Student: The target is a MOSC domain-containing protein from Chloroflexota: MPEGTVVLIYISPARGEPTVGVDQVHVIPGKGIQGDRYFSEQGKDGEGYRPDRQLTLIESEAIDAIRQEDSIPIFPADTRRNIITRGIRLNDLVGCDFFIGKIRVHGIRLCEPCNYLASRTHPQIITSMADRGGLRAEILSDGTISINDIITIAD

The starting nanobody, numbered sequentially, is: QVQLQESGGGLVQPGGSLRLSCAASGLTSDNYTIGWFRQAPGKEREFVAMIMLVLDMPDYADSVKGRFTISRDNGKNTVYLQMDSLKPEDTAVYYCAAVKNNTGRRLRESDVDSWGQGTQVTVSS

Here is the predicted structure of the unmutated complex.
Amino acid sequence: MPEGTVVLIYISPARGEPTVGVDQVHVIPGKGIQGDRYFSEQGKDGEGYRPDRQLTLIESEAIDAIRQEDSIPIFPADTRRNIITRGIRLNDLVGCDFFIGKIRVHGIRLCEPCNYLASRTHPQIITSMADRGGLRAEILSDGTISINDIITIAD
Amino acid sequence: QVQLQESGGGLVQPGGSLRLSCAASGLTSDNYTIGWFRQAPGKEREFVAMIMLVLDMPDYADSVKGRFTISRDNGKNTVYLQMDSLKPEDTAVYYCAAVKNNTGRRLRESDVDSWGQGTQVTVSS
Repeated sequence: MPEGTVVLIYISPARGEPTVGVDQVHVIPGKGIQGDRYFSEQGKDGEGYRPDRQLTLIESEAIDAIRQEDSIPIFPADTRRNIITRGIRLNDLVGCDFFIGKIRVHGIRLCEPCNYLASRTHPQIITSMADRGGLRAEILSDGTISINDIITIAD
Repeated sequence: QVQLQESGGGLVQPGGSLRLSCAASGLTSDNYTIGWFRQAPGKEREFVAMIMLVLDMPDYADSVKGRFTISRDNGKNTVYLQMDSLKPEDTAVYYCAAVKNNTGRRLRESDVDSWGQGTQVTVSS
């Protein structure tokens, strides 16, 4: 069974604010990551459930490839993804349940390239992040995600 | 508590080389960035180089790219700064710096959690 690892965790306290690195986060189904900018926006004021804003992941391998192969000096925080992973192909998790430590999540769809970064520094990042821009996921259980948690595929 | 000990400074002629070491103790994980800043007399402390340990990802100030190389010792928490093609403008006190909970960006002085005591590098003209 392929296993991945959580290597870095980032949150943004408010929209437009820089992301900050943290050692761990509390996650809540239906709400997202406590302290992140989209927390509690799900289902607010109605029946609109937006699971695709709860959790985002990107492979550290993708960041390295963008820097090395495409010579774009992107930093992990620039991606604005919550979880930086190592050792697992996130694209293979679309439509699948998986575990981050003890937390069950569902891979929803791939992330679009980072338009914010493209608009500010490197327009070519849109092409460079194609198919390696990360994964949007729904949180299915309450608990904590920490750096060094093991990522495993669920059946 | 993270503690940092620099060594390797000294006097060198222009065009020469030095290798600085930063021995870090008290690191509880690879969730640190270790870097180097320098301060010349009468100037503000400026970023030189860093390495994000968890990603083994180096970054450099433009003024030192191609001349300085940052690396780490496998199995130990020692970070090296190899300084080649030294210029009089590189004369400064060099400080090792540690940042917990990686910012994921180039380090600023305000990000630093722990400083070393500094080591003098003098490039005579």

Tutor: All structures and binding effects here are computed, judged from how a prediction model rates the interface.

Student: Would N31→D + N102→G + T103→S bind better or worse? In CDR1, N31 hydrogen-bonds to target D23 and rests against I147. In CDR3, N102 grazes target L8, Y10 and G21, and T103 grazes Y10 and A77.

Tutor: Neither; predicted binding is about the same, so the start stays. D31 brings like charge near target D23, while G102 gains a backbone hydrogen bond with target G21, perhaps compensating. S103 makes only light contact.

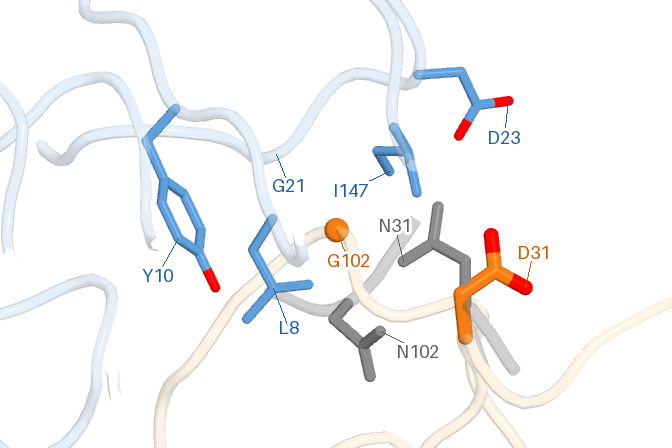
Binder swaps N31→D and N102→G near target G21 and D23, with old side chains gray, new ones orange and target residues blue. These views use one predicted model apiece and draw its polar contacts as dashes; only those that persist from model to model count as bonds in the text.

Student: Is N31→F + V54→F + R106→I favourable? Besides N31's contacts, V54 in CDR2 lies against target V7 and L8, its backbone bonding to R86. R106 leans on target F75.

Tutor: Strongly unfavourable, by prediction. No reliable pose emerges. The rings may be too bulky, but no single swap can be blamed.

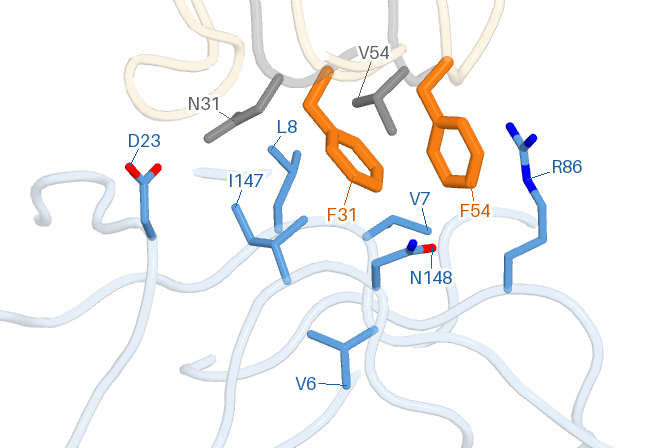
N31→F and V54→F near target V7, L8, D23 and I147.

Student: Is L55→N + R105→N an improvement? L55 touches target L8; R105 touches target A77 and hydrogen-bonds to T19's backbone.

Tutor: No, a large predicted step backward, without a dependable pose. Losing leucine's hydrophobic contact is one possible cause.

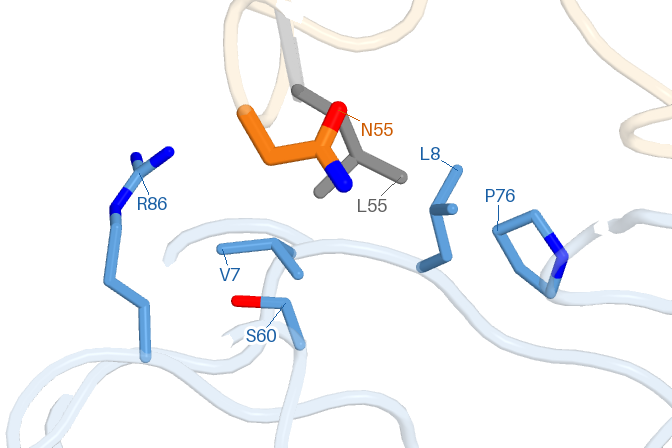
L55→N near target L8 and S60.

Student: Better or worse with M52→Y + N102→Y? M52 sits against target P76, while N102 is at the interface's fringe.

Tutor: Worse; predicted binding drops. Y52 reaches target L8 and P76, and Y102 brushes Y10. But binder G104 loses its backbone bond to target A77, and binder R106 leaves target F75. The larger rings may displace CDR3.

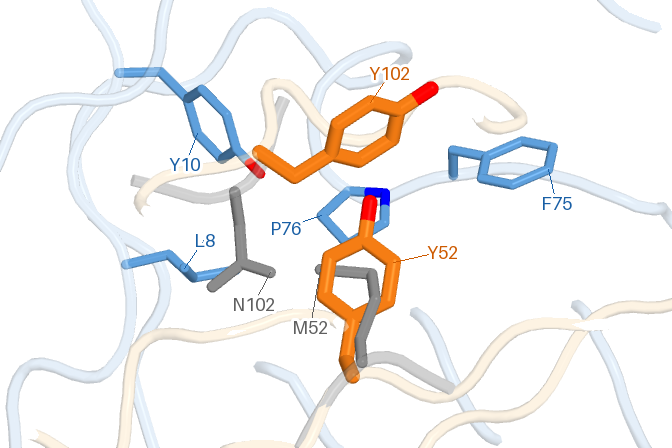
M52→Y and N102→Y near target L8, Y10 and P76.

Student: How would you rate D59→Y + T103→D + R105→M? D59 touches target F75, T103 skims Y10 and A77, and R105 holds T19 and A77.

Tutor: Unfavourable in the model. Y59 keeps target F75, but D103 and M105 make only glancing contacts. The bond to target T19 goes, as do binder G104's bond to A77 and R106's contact with F75, suggesting a loosened CDR3.

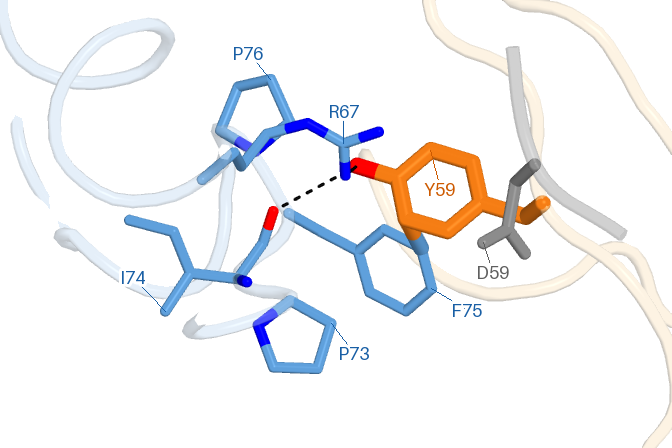
D59→Y near target R67, I74 and F75.

Student: Does G104→R + R105→N improve things? G104's backbone bonds to target Y10 and A77, and R105 holds T19 and A77.

Tutor: Yes, a predicted improvement, and this becomes the best design so far. R104 only brushes target F75, while N105 settles against it and R106 leaves. Binder N101 gains a hydrogen bond to target D23, T103 nestles against target Y10, and L55 shifts from target L8 to S60. Replacing flexible glycine may reseat the loop. Since R105→N is tolerated here, L55→N looks likelier to explain that earlier drop.

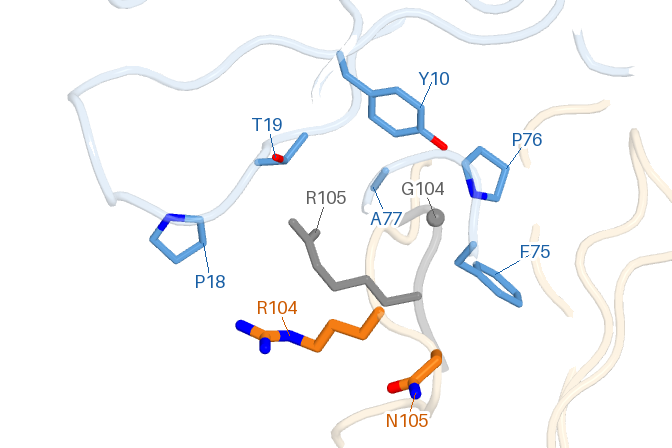
R105→N and G104→R near target Y10, T19, F75 and A77.

Student: Building on that, would L55→S + K100→N bind better or worse? L55 touches target S60, and K100 in CDR3 forms a salt bridge with target D23.

Tutor: Far worse, by prediction, with no trustworthy pose. Removing a hydrophobic side chain and a charge pair together plausibly costs too much.

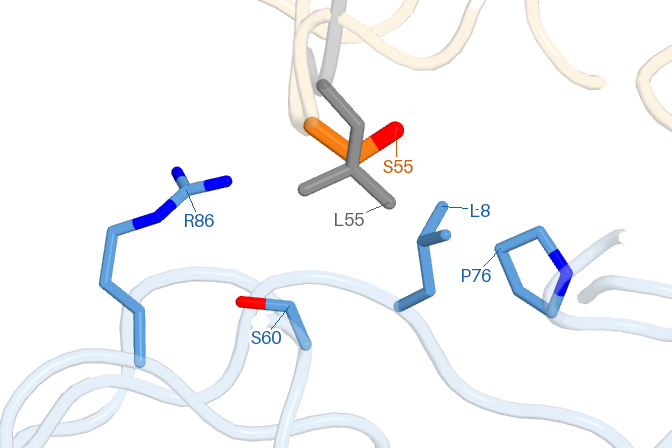
L55→S near target L8 and S60.

Student: Is T103→K + R104→M favourable? T103 now fits against target Y10, T19, V20 and A77, bonding to T19's backbone. R104 grazes target F75.

Tutor: It is predicted to be unfavourable. K103 only skims the target, and M104 finds no stable contact. Binder N31 and K100 both lose their bonds to target D23, and binder N101 leaves target G21. Lysine may be too long for threonine's niche.

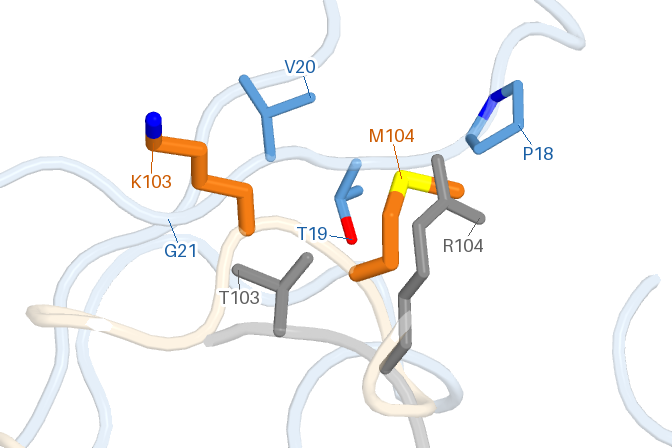
T103→K and R104→M near target T19, V20 and G21, with the old binder overlaid on the new pose.

Student: Is N31→L + L55→E + N102→P an improvement? N31 contacts target D23 and I147, L55 touches S60, and N102 grazes Y10.

Tutor: No, a big computed setback, leaving no convincing pose. Glutamate puts charge near a hydrophobic patch and proline constrains the loop, but their effects can't be separated from leucine's.

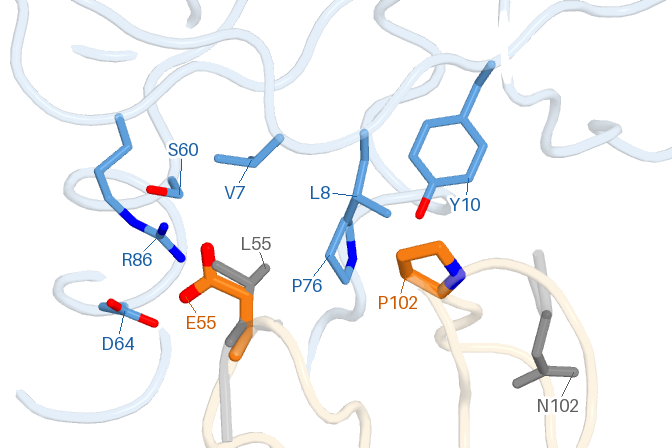
L55→E and N102→P near target L8, Y10 and D64, with the mutant overlaid on the earlier pose.

Student: Better or worse with T103→R + R104→G? T103 fills its niche by target Y10, and R104 hardly reaches F75.

Tutor: Worse; expected binding falls. Both new residues touch only lightly. Binder L55 loses target S60, N101 its bond to D23, and N105 its contact with F75. The loop's arrangement seems to depend on one or both old residues.

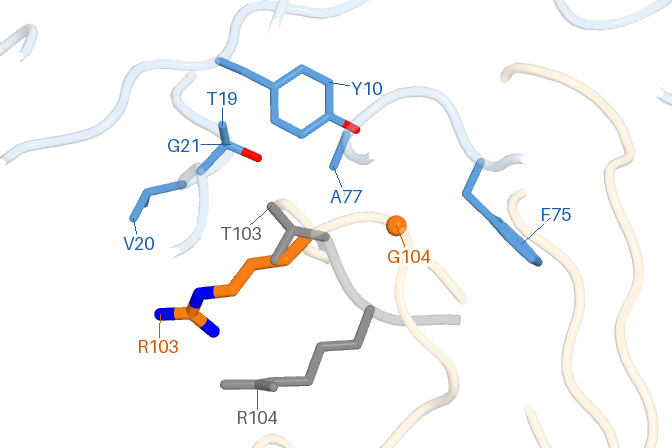
T103→R and R104→G near target Y10, V20, F75 and A77.

Student: What's the verdict on N101→S + T103→I? N101 lies against target G21 and V22 and bonds to D23; T103 bonds to target T19 from its niche.

Tutor: Unfavourable, as modelled. S101 has no lasting contact, and I103 just brushes target Y10 and A77. Binder N31 also leaves target I147, and L55 leaves S60. Serine is probably too short, while isoleucine adds bulk and lacks threonine's hydroxyl.

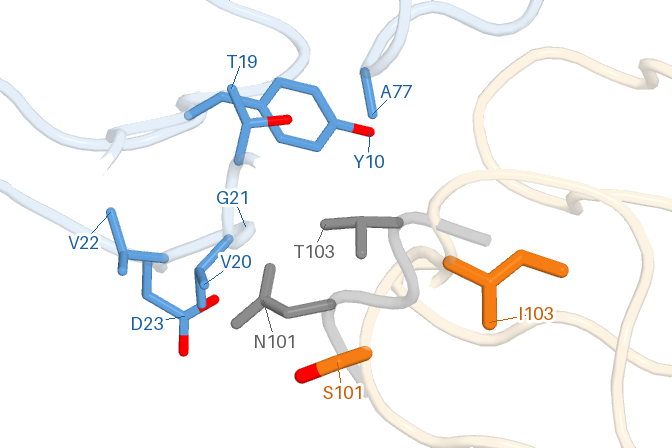
T103→I and N101→S near target Y10, G21, D23 and A77.

Student: Does V54→M + T103→H beat the best design so far? V54 contacts target V7, L8 and R86; T103 contacts Y10, T19, V20 and A77.

Tutor: No, it's a predicted step backward. M54 keeps target V7 and L8 but loses the backbone bond to R86, and H103 retains only V20. Binder L55 regains target L8, yet N101 loses its bond to D23. Both larger side chains may fit less well.

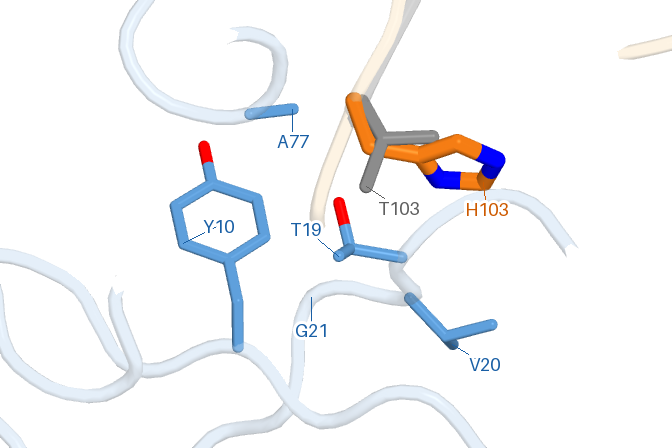
T103→H near target Y10, T19, V20 and A77.

Student: Would V54→I + L55→H + T103→M bind better or worse? V54 rests on target V7 and L8, L55 on S60, and T103 in the Y10 niche.

Tutor: Much worse in the prediction, which finds no credible pose. Three contact positions change together, so the cause is unresolved.

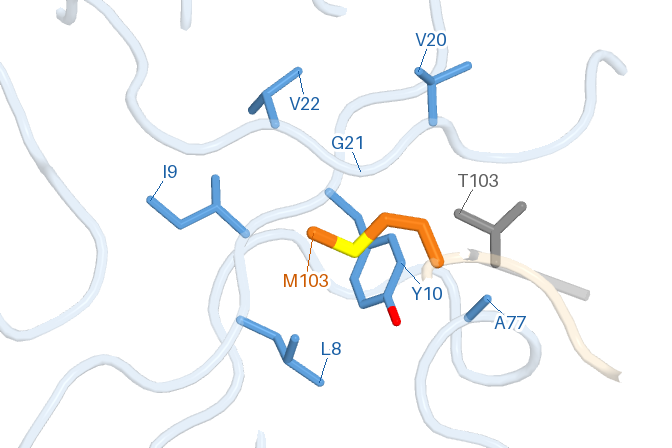
T103→M near target Y10, V20 and A77.

Student: Is N31→T + M52→V + D59→Y favourable? N31 contacts target D23 and I147, M52 touches P76, and D59 touches F75.

Tutor: Favourable, by prediction, so it becomes the best design so far. T31 trades the bond to target D23 for packing against L8, keeping I147. V52 meets target F75, and Y59 lies against R67 and F75 while hydrogen-bonding to I74's backbone. Binder L55 regains target L8, and M57 gains D64 but leaves F75. Better hydrophobic fit is a plausible reason, though D59→Y also appeared in a poorer mutant and no swap earns the credit alone.

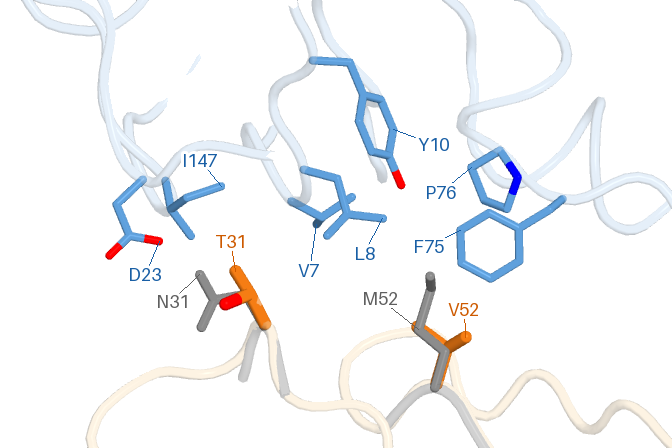
N31→T and M52→V near target L8, F75, P76 and I147.

Student: From there, is V54→F + N101→L an improvement? V54 still contacts target V7, L8 and R86; N101 touches target G21 and bonds to D23.

Tutor: No, predicted binding falls steeply, with no reliable pose. Phenylalanine may crowd valine's site, and leucine's side chain cannot hydrogen-bond.

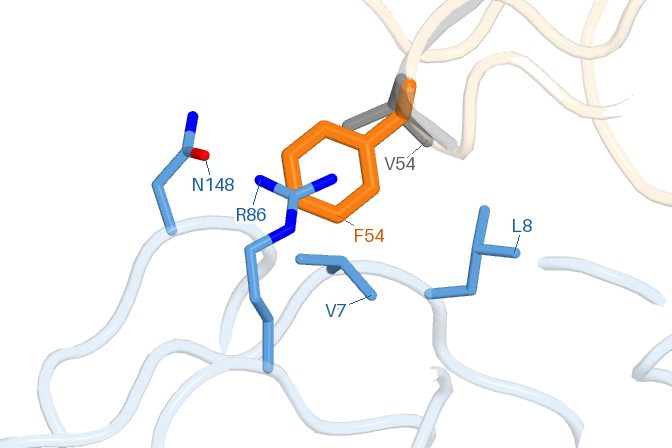
V54→F near target V7, L8 and R86, with the mutant overlaid on the earlier pose.

Student: Better or worse with T31→N + N101→S + T103→G? T31 touches target L8 and I147, N101 holds G21 and D23, and T103 touches Y10, V20 and A77.

Tutor: Far worse, as computed. N31 only grazes the target, S101 loses steady contact, and V52 leaves target F75. G103 does gain a backbone bond with target G21; binder N105 bonds to target Y10, and R106 touches F75 and forms a salt bridge with D78. These gains apparently cannot replace the lost fit.

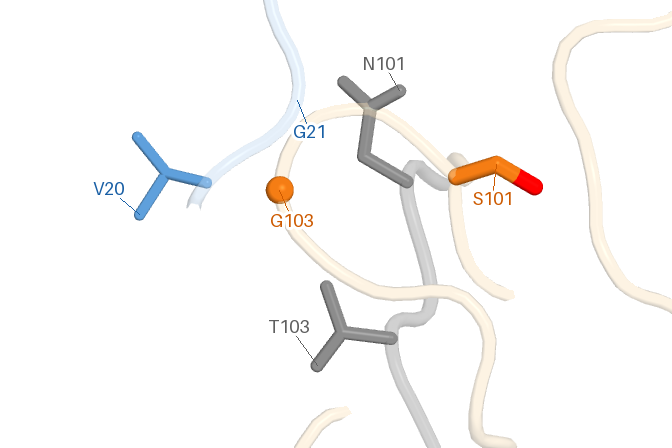
T103→G and N101→S near target V20 and G21, with the old binder overlaid on the new pose.

Student: Is D30→E + K100→R + T103→I favourable? D30 in CDR1 grazes target N148, K100 pairs with D23, and T103 touches Y10, V20 and A77.

Tutor: Strongly unfavourable in the model. E30 has no stable contact, R100 keeps the salt bridge, and binder R104 gains target P18. I103 leaves the niche for target F75, which may matter most, though the contacts don't fully explain so large a drop.

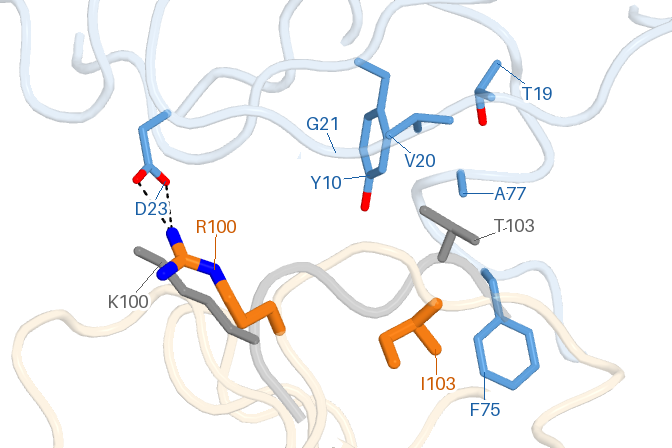
T103→I and K100→R near target Y10, D23, F75 and A77.

Student: Which design is best overall?

Tutor: The one carrying N31→T + M52→V + D59→Y + G104→R + R105→N. It is predicted to bind better than the start, with moderate confidence in its interface: QVQLQESGGGLVQPGGSLRLSCAASGLTSDTYTIGWFRQAPGKEREFVAMIVLVLDMPYYADSVKGRFTISRDNGKNTVYLQMDSLKPEDTAVYYCAAVKNNTRNRLRESDVDSWGQGTQVTVSS

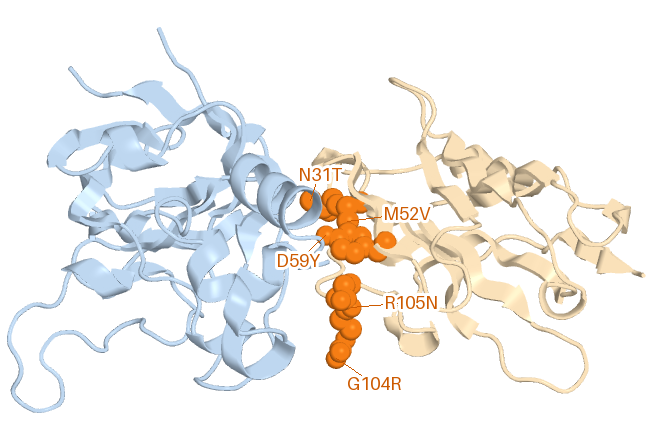
The final complex, with target pale blue, binder pale orange and side chains changed from the start as orange spheres.

Student: What does this target want from a binder?

Tutor: The predictions favour hydrophobic cover for two patches. Binder T31, V54 and L55 cover the target's V7, L8 and I147 patch. Binder M50, V52, M57 and Y59, helped by N105, cover the region around target R67, F75 and P76. Backbone bonds from binder V54 to target R86 and from P58 to R67 secure CDR2.

In CDR3, they favour a positive charge at 100 and asparagine at 101 facing target D23, and compact threonine at 103 against target Y10, V20 and A77. R104 with N105 seems to help by positioning the loop.

They argue against large side chains at binder positions 31, 52, 54 and 103, polar ones at 55, and giving up the bonds from 100 and 101 to target D23. Every mutant combines swaps, so these preferences remain inferences.